A glutamate on an exposed helix marks this site on the YigZ family protein from Ligilactobacillus, offering a negative charge right beside a nonpolar patch of proline, valine and isoleucine. The starting design was a 68-residue minibinder that laid two helices across this surface. All structures and binding effects described here came from a computer model, and none was measured.

Target sequence: MNQPYLTIKEDGSVEQTIKKSQFICCIFRIKNEEQAQEILAKQRSLHKKATHICFAYMTGDQDQIQRESDNGEPQGTAGVPILEVLKANKIHDVLAIVIRYFGGIKLGAGGLIRAYSSSCAQAIEAVGIVKRVIQTKVTITIEYPLWGKLQNFLTNEKIALLDTIYTDKIQAVICVDSDKISDCKQKIMDLLAGNCLFETGTDILNYVQLEIP

Starting binder sequence: QSAAELFKKLMKKLREIKDKYFDEDSEKSIIFNMIFNRLFNKFFKNDDKEFDEELVEKLLEELIKRIQ

Structure prediction before any mutation:
Amino acid sequence: MNQPYLTIKEDGSVEQTIKKSQFICCIFRIKNEEQAQEILAKQRSLHKKATHICFAYMTGDQDQIQRESDNGEPQGTAGVPILEVLKANKIHDVLAIVIRYFGGIKLGAGGLIRAYSSSCAQAIEAVGIVKRVIQTKVTITIEYPLWGKLQNFLTNEKIALLDTIYTDKIQAVICVDSDKISDCKQKIMDLLAGNCLFETGTDILNYVQLEIP
Amino acid sequence: QSAAELFKKLMKKLREIKDKYFDEDSEKSIIFNMIFNRLFNKFFKNDDKEFDEELVEKLLEELIKRIQ
């Protein structure tokens, strides 16, 4: 799939206590349903005394695989809340597991929905969200008098300059979203009146952290 | 009617708001998710509040104010 999408930055966990119950949310990036089940099995082994181990995950090239479980909580009070938080954050290829150790005070249906959804939301906030993009390395070869013009363009367009190689000419290595290469090349050709050579490298998969003001 | 049904309605409306105001790939969508998560935790941190239609409407109204 060549389309960018959002996912979590890294695996992680958070914990909160609500009416003496401990809720631990563990969140994982996953590649497929098999990996999700392997992670679930490990968590069940680590938390054998937990009262409930609830989860939701989304995976597949078109998010066609969506699963959730209440694991003994009342129907619709745990798994669905977790899944809906994943959907609302529009993150993909993610498994969220919320482990509950009952503390002796019952939560009503609304309290359970709050506990499971907030646990998932806090885990997402703690680990962060990244954009998965397909990018391509492009090498631009120019004569030295044109370097200032190119540098200004790259800075103004916020295009990352990965490397610069100085020989009898300048080779600037940049990284461009694969779907924007043609537009980027055209802008640089117009800027430099065609006095540039492009060498397109291979596509790479990158996870780009988004800057939050 | 039920708390679970109200929650699904809230989350569906949240997705509709994001689709109307943000491209799925935009940085604003990420900021929106963070604002929602913080508001949701704030609104539901007090165990005494009932999860009802009034609370859902307040959450949605506050969210819309912040994206404008």

## Candidate 1: F7I

In the binder's first helix, Phe7 rested against the target's Pro81, Glu84, Ile113 and Ser117. Replacing it with isoleucine reduced predicted binding relative to the starting design. The model could not place the altered binder with confidence, so there were no new contacts to read. Isoleucine is nonpolar too, but it is shorter and branches near the backbone, and it probably could not cover the same surface as a flat ring.

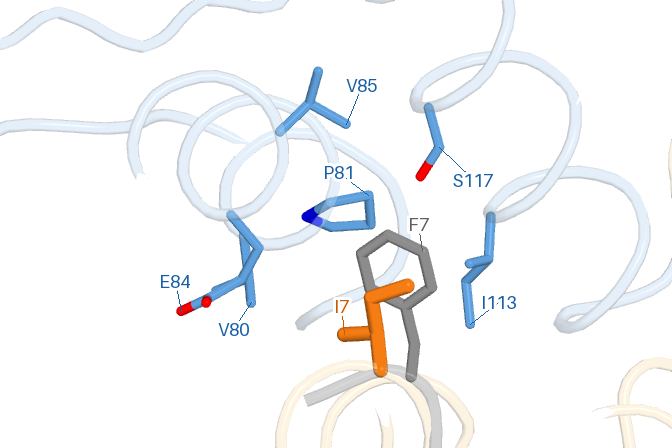
F7I near target Pro81, Glu84, Ile113 and Ser117, with the old side chain in gray, the new one in orange and the target's residues in blue. These views use one predicted model apiece and draw its polar contacts as dashes; a bond that most other predictions lack is treated as absent in the text.

## Candidate 2: F7L

Leucine was tried in place of the same phenylalanine, whose ring spanned the target's Pro81 and Ile113. This candidate was inferior to the starting design by the score, and again no reliable binding arrangement emerged. Leucine suits a helix better than isoleucine does, so the shared result suggested that the missing ring mattered more than the position of the branch.

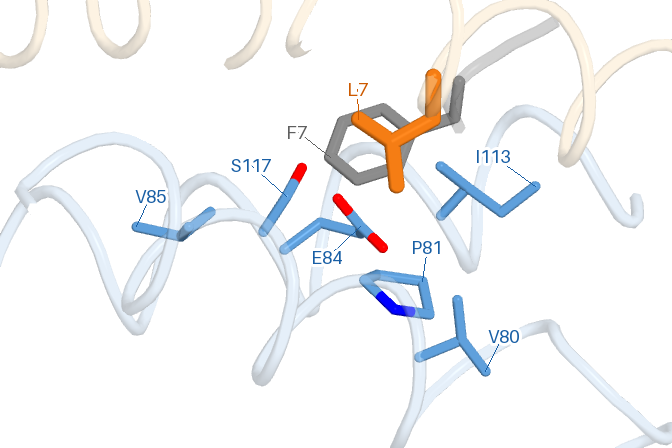
F7L shown with target Pro81, Glu84, Ile113 and Ser117.

## Candidate 3: M11P

One helical turn further on, the binder's Met11 lay against the target's Glu84 and Val85. Proline here was predicted to weaken binding, and the starting design stayed the running best. The position of the binder became uncertain. Proline lacks both methionine's reach and the backbone hydrogen that a helix needs, so it may have removed a contact and distorted the helix at once.

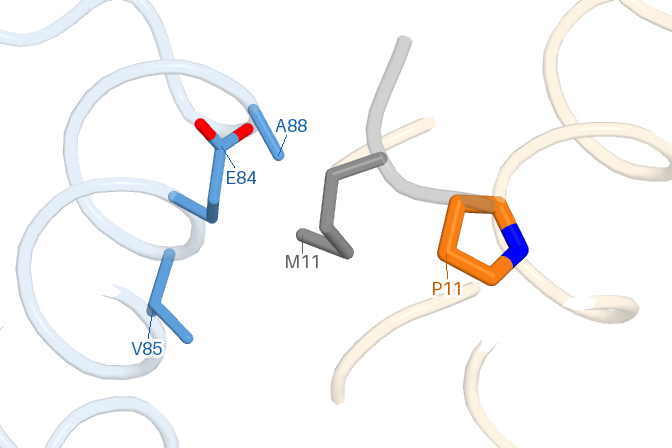
M11P beside target Glu84, Val85 and Ala88.

## Candidate 4: N46D

Asn46, in the loop after the binder's second helix, had no lasting contact with the target. With aspartate in its place, predicted binding was greatly improved, and N46D was carried forward as the running best.

Asp46 made no stable target contact either. The changes appeared elsewhere: binder Lys8 now leaned on target Glu84, and binder Glu27 settled against Glu211 and hydrogen-bonded to its backbone. The added negative charge may have altered the loop or the way the binder sat, but the contacts did not explain how it acted from so far away.

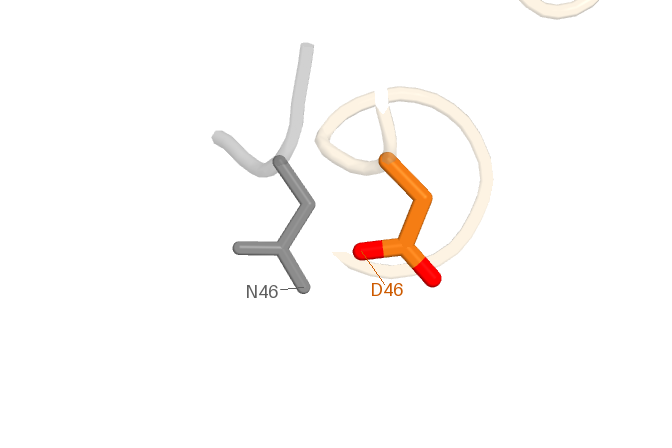
N46D, with no target residue near enough to be drawn.

## Candidate 5: A4N

Near the start of the first helix, the binder's Ala4 sat against Gly76 in a target loop. Exchanging it for asparagine left the candidate far inferior to the running best by the score, with no dependable model of the complex. An alanine facing a glycine lets two backbones approach closely. The larger, polar amide probably did not fit that gap, and asparagine is also less favorable in a helix.

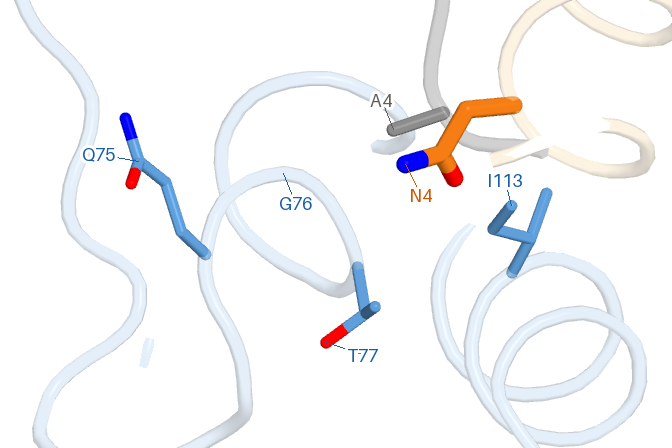
A4N next to target Gln75, Gly76, Thr77 and Ile113.

## Candidate 6: D48Q

The binder's Asp48, another loop residue without a persistent target contact, was changed to glutamine. Predicted binding was reduced.

Gln48 found no regular partner, while contacts shifted across the interface. Binder Asp25 gained a backbone hydrogen bond to target Lys131, but Ala4 left target Gly76, and Lys18 and Glu27 lost their hydrogen bonds to the target backbone. Taken with N46D, this hinted that negative charge in the loop was useful, perhaps because the target's Lys19 and Arg114 lay in that region.

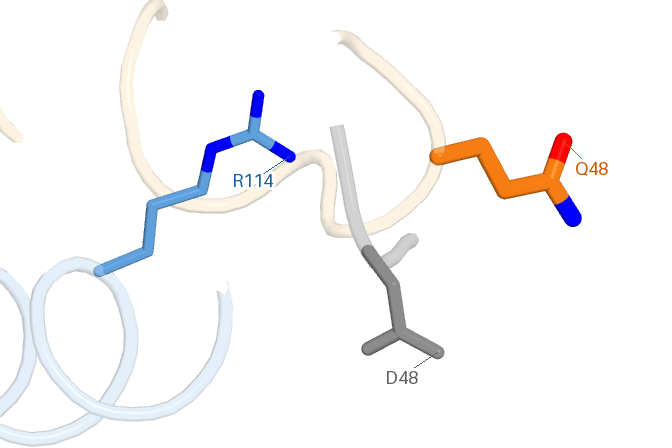
D48Q near target Arg114, with the old binder laid onto the new pose.

## Candidate 7: F7W

Tryptophan put a larger aromatic group where binder Phe7 had met the target's Pro81, Glu84, Ile113 and Ser117. The replacement was predicted to weaken binding sharply, and the model settled on no trustworthy placement. Being aromatic was evidently not enough. Since smaller side chains had also fared poorly, the likely explanation was a space closely matched to a single six-membered ring.

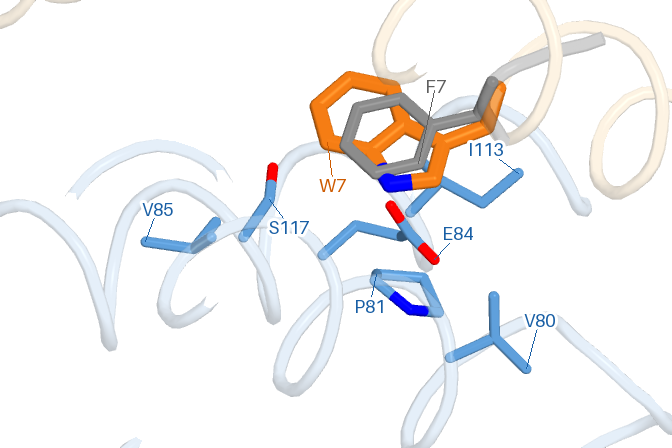
F7W among target Pro81, Glu84, Val85, Ile113 and Ser117.

## Candidate 8: E27D

Glu27, early in the binder's second helix, touched the target's Glu211 and hydrogen-bonded to its backbone. Aspartate kept the charge on a side chain one carbon shorter. By the score, it was inferior to the running best.

Asp27 formed a salt bridge with target Lys131 in place of the Glu211 contacts. Further away, binder Lys8 slipped off Glu84 and Lys18 lost its hydrogen bond to the backbone of Ala88. The shorter side chain probably could not reach its former partner, and an exposed salt bridge, which competes with water, may have been poor compensation.

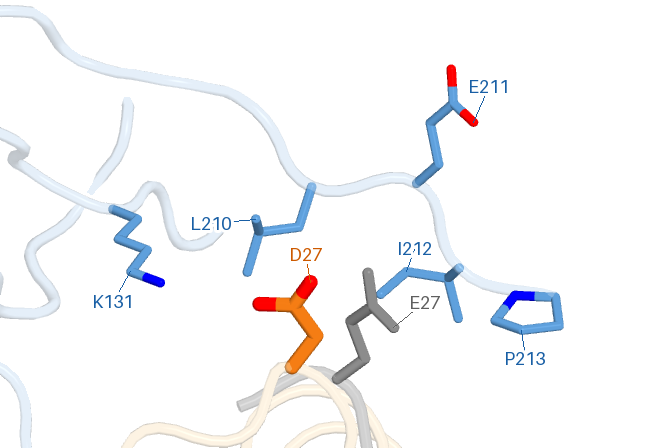
E27D with target Lys131 and the stretch from Leu210 to Pro213.

## Candidate 9: F40S

Later in the second helix, the binder's Phe40 lay against the target's Arg114. Serine at this position reduced predicted binding. Ser40 kept no consistent hold on the target, and binder Glu27 also came away from Glu211. An aromatic face can pair well with the long, flat-ended side chain of arginine, and a small hydroxyl group presumably offered no substitute.

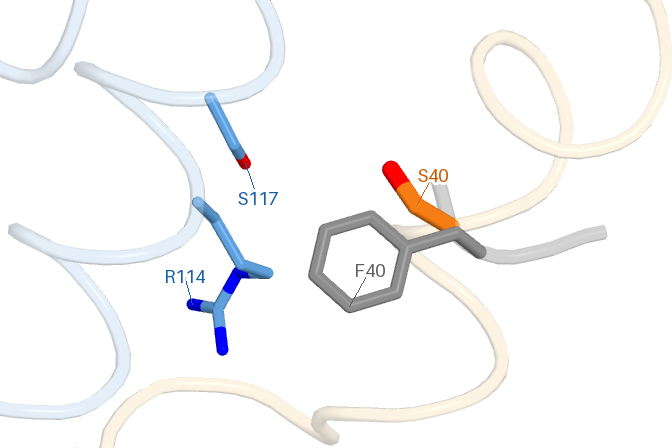
F40S beside target Arg114 and Ser117.

## Candidate 10: F7L

The leucine replacement was repeated, this time in the binder carrying N46D, where Phe7 still touched the target's Pro81, Glu84, Ile113 and Ser117. Predicted binding was greatly reduced against the running best, and the complex again could not be modelled with confidence. Whatever the loop change had contributed, it apparently did not make the ring dispensable.

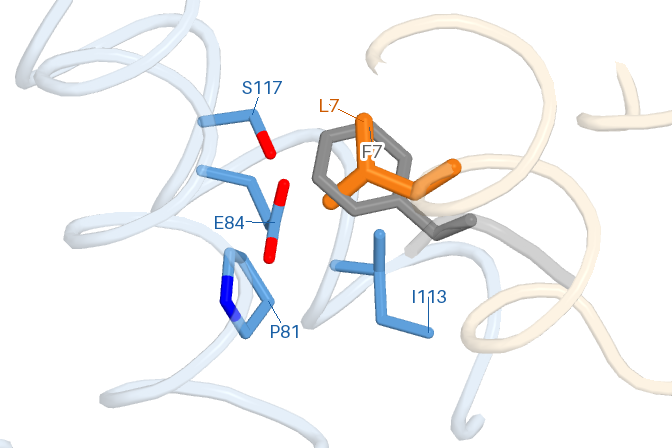
F7L in the N46D binder, near target Pro81, Glu84, Ile113 and Ser117.

## Candidate 11: M11Q

Glutamine, similar in length to methionine but polar at its tip, replaced the binder's Met11 over target Glu84 and Val85. The candidate proved far inferior by the score and gave no convincing bound structure. Glutamine sits comfortably in helices, so backbone distortion was an unlikely cause here. Its result and that of proline both fitted a need for a long, nonpolar side chain against Val85.

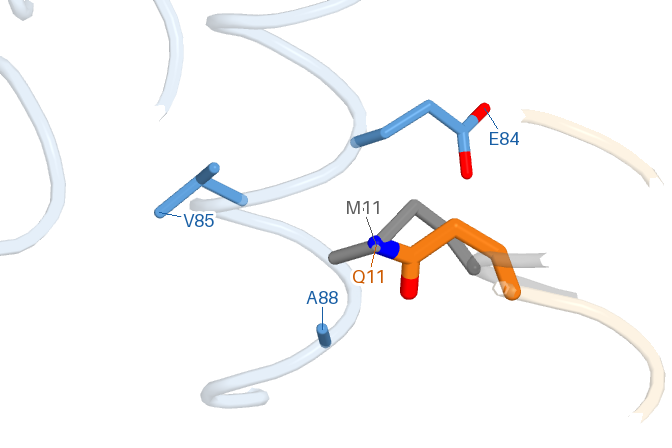
M11Q facing target Glu84, Val85 and Ala88.

## Candidate 12: R15N

The binder's Arg15 formed a salt bridge with target Glu84 and lay along Lys87 and Ala88. Asparagine in its place was predicted to weaken binding. Asn15 only grazed Ala88, and the salt bridge was gone. Both charge and reach had been removed, so either could have accounted for the result.

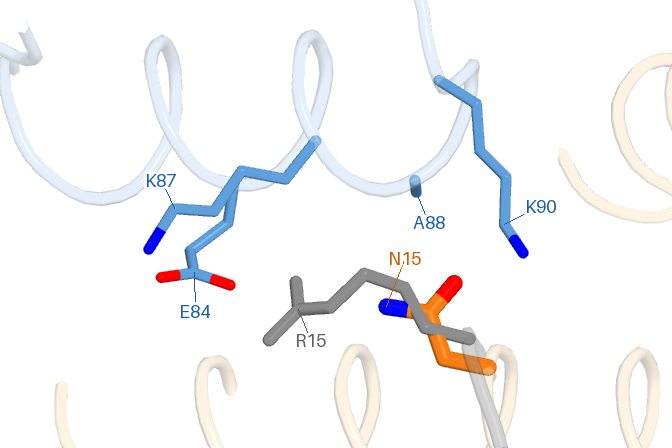
R15N with target Glu84, Lys87, Ala88 and Lys90.

## Candidate 13: F7G

Glycine removed the whole side chain of binder Phe7, the ring that had filled the space between target Pro81, Glu84, Ile113 and Ser117. Predicted binding fell steeply, and the binder's location was left unresolved. An empty patch and a more flexible helix were both plausible causes, in keeping with the close fit inferred from the other replacements here.

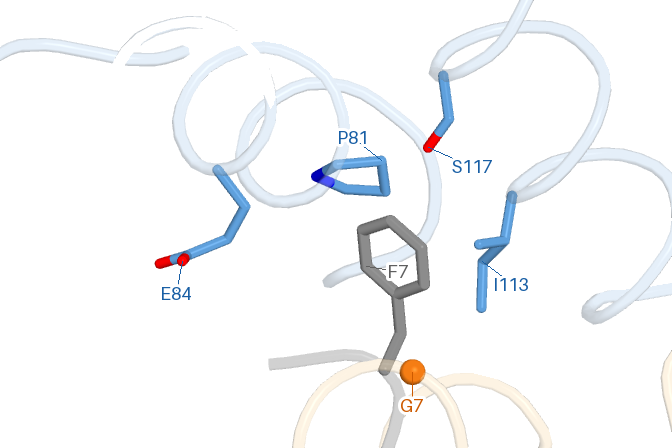
F7G opposite target Pro81, Glu84, Ile113 and Ser117.

## Candidate 14: F40Y

Tyrosine added a hydroxyl group to the ring of binder Phe40, which had been resting on target Arg114. The score placed this candidate below the running best.

Tyr40 hydrogen-bonded to target Ser117 and touched Ser118, but it no longer lay on Arg114. The binder also lost the contacts of Ala4 with Gly76 and of Lys8 with Glu84. Accommodating the hydroxyl may have shifted the ring and the binder with it, at a cost greater than the new hydrogen bond repaid.

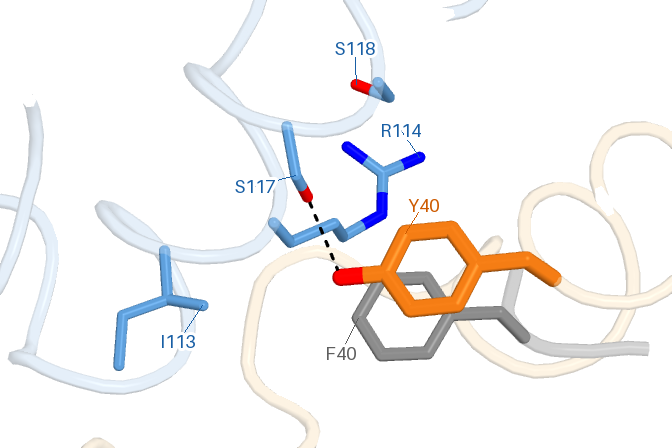
F40Y near target Ile113, Arg114, Ser117 and Ser118.

## Candidate 15: F40V

Valine was the next replacement for the binder ring that lay against target Arg114. Predicted binding was strongly reduced.

Val40 touched target Ala121 instead, and binder Asn41 met Gln122, while the backbone hydrogen bonds made by Lys18 and Glu27 disappeared. Valine is short and a poor helix former, which may have added to the penalty. Serine, tyrosine and valine had all given up the Arg114 contact, suggesting that it was what made phenylalanine suitable.

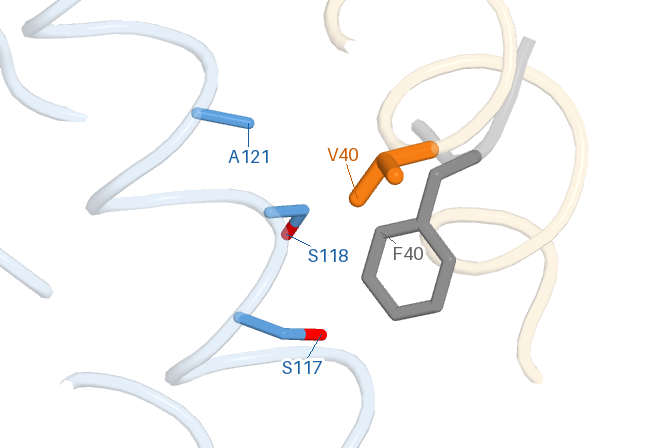
F40V with target Ser117, Ser118 and Ala121, the old binder laid onto the new pose.

## Candidate 16: F44Y

Toward the end of the second helix, the binder's Phe44 only brushed the target's Arg114. Changing it to tyrosine was predicted to weaken binding, so the N46D design remained the running best.

Tyr44 lay against target Gly110 and Arg114 and made a backbone hydrogen bond with the latter. At the opposite end of the helix, however, binder Glu27 lost its hold on Glu211. A local gain may have been paid for by a shift of the helix, though the contacts did not settle the cause.

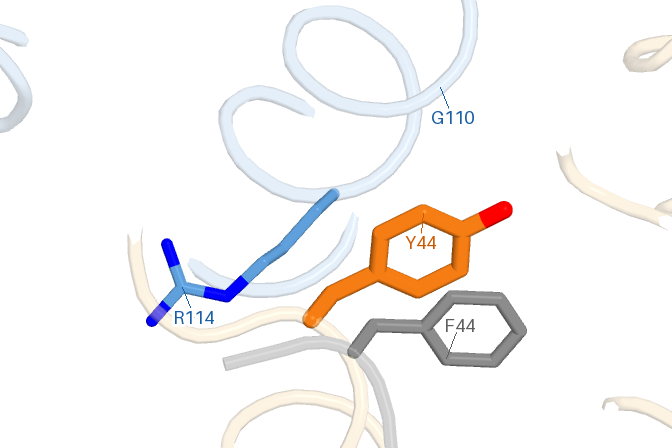
F44Y beside target Gly110 and Arg114.

## Candidate 17: D25L

Asp25, in the loop joining the binder's first two helices, had no sustained contact with the target. Leucine here was predicted to strengthen binding greatly, and this candidate became the running best.

Leu25 nestled against the target's Pro4, Tyr5, Leu6 and Lys131. In the first helix, binder Leu14 also gained contact with Ala88, and Arg15 with Lys90. The target's proline, tyrosine and leucine, together with the carbon chain of the lysine, offered a largely nonpolar surface. Leucine could probably bury that surface, whereas aspartate favored staying in water.

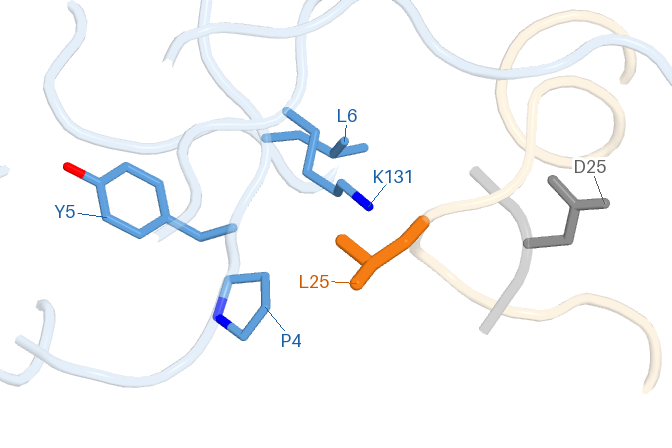
D25L with target Pro4, Tyr5, Leu6 and Lys131, the old binder laid onto the new pose.

## The final design and its site

The best design overall carried D25L+N46D. It was far superior to the starting design by the score, and its interface was modelled with confidence.

Final binder sequence: QSAAELFKKLMKKLREIKDKYFDELSEKSIIFNMIFNRLFNKFFKDDDKEFDEELVEKLLEELIKRIQ

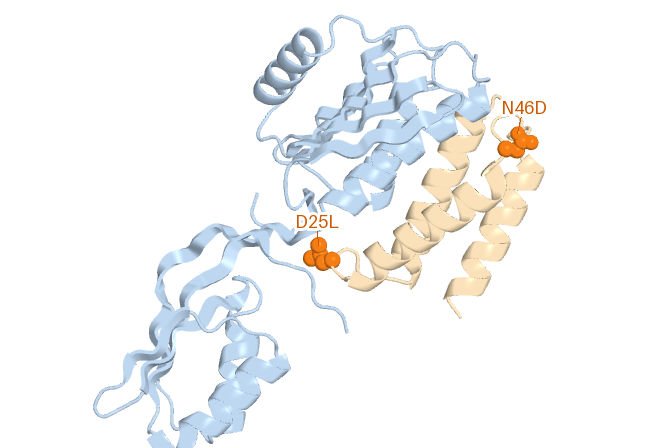
The whole final complex, with the target in pale blue, the binder in pale orange and the side chains that differ from the start as orange spheres.

The predictions favored a closely fitted first helix on the binder: a small residue at position 4 against target Gly76, phenylalanine at 7 between Pro81 and Ile113, methionine at 11 over Val85, and a long, positive side chain at 15 to pair with Glu84. In the second helix, they favored glutamate at 27, reaching target Glu211, and phenylalanines at 40 and 44 by Arg114.

In the binder's loops, the model preferred a nonpolar residue at 25, covering target Pro4, Tyr5 and Leu6, and aspartates at 46 and 48. In the final complex, binder Asp47 and Asp48 formed salt bridges with target Arg114 and Lys19 respectively, although the role of Asp46 remained unexplained.

The predictions argued against resizing the ring at 7, putting proline or an amide at 11, enlarging 4 to asparagine, and shortening 15, 27 or 40. They also disfavored adding hydroxyls to the rings at 40 and 44, where new hydrogen bonds came with lost contacts elsewhere.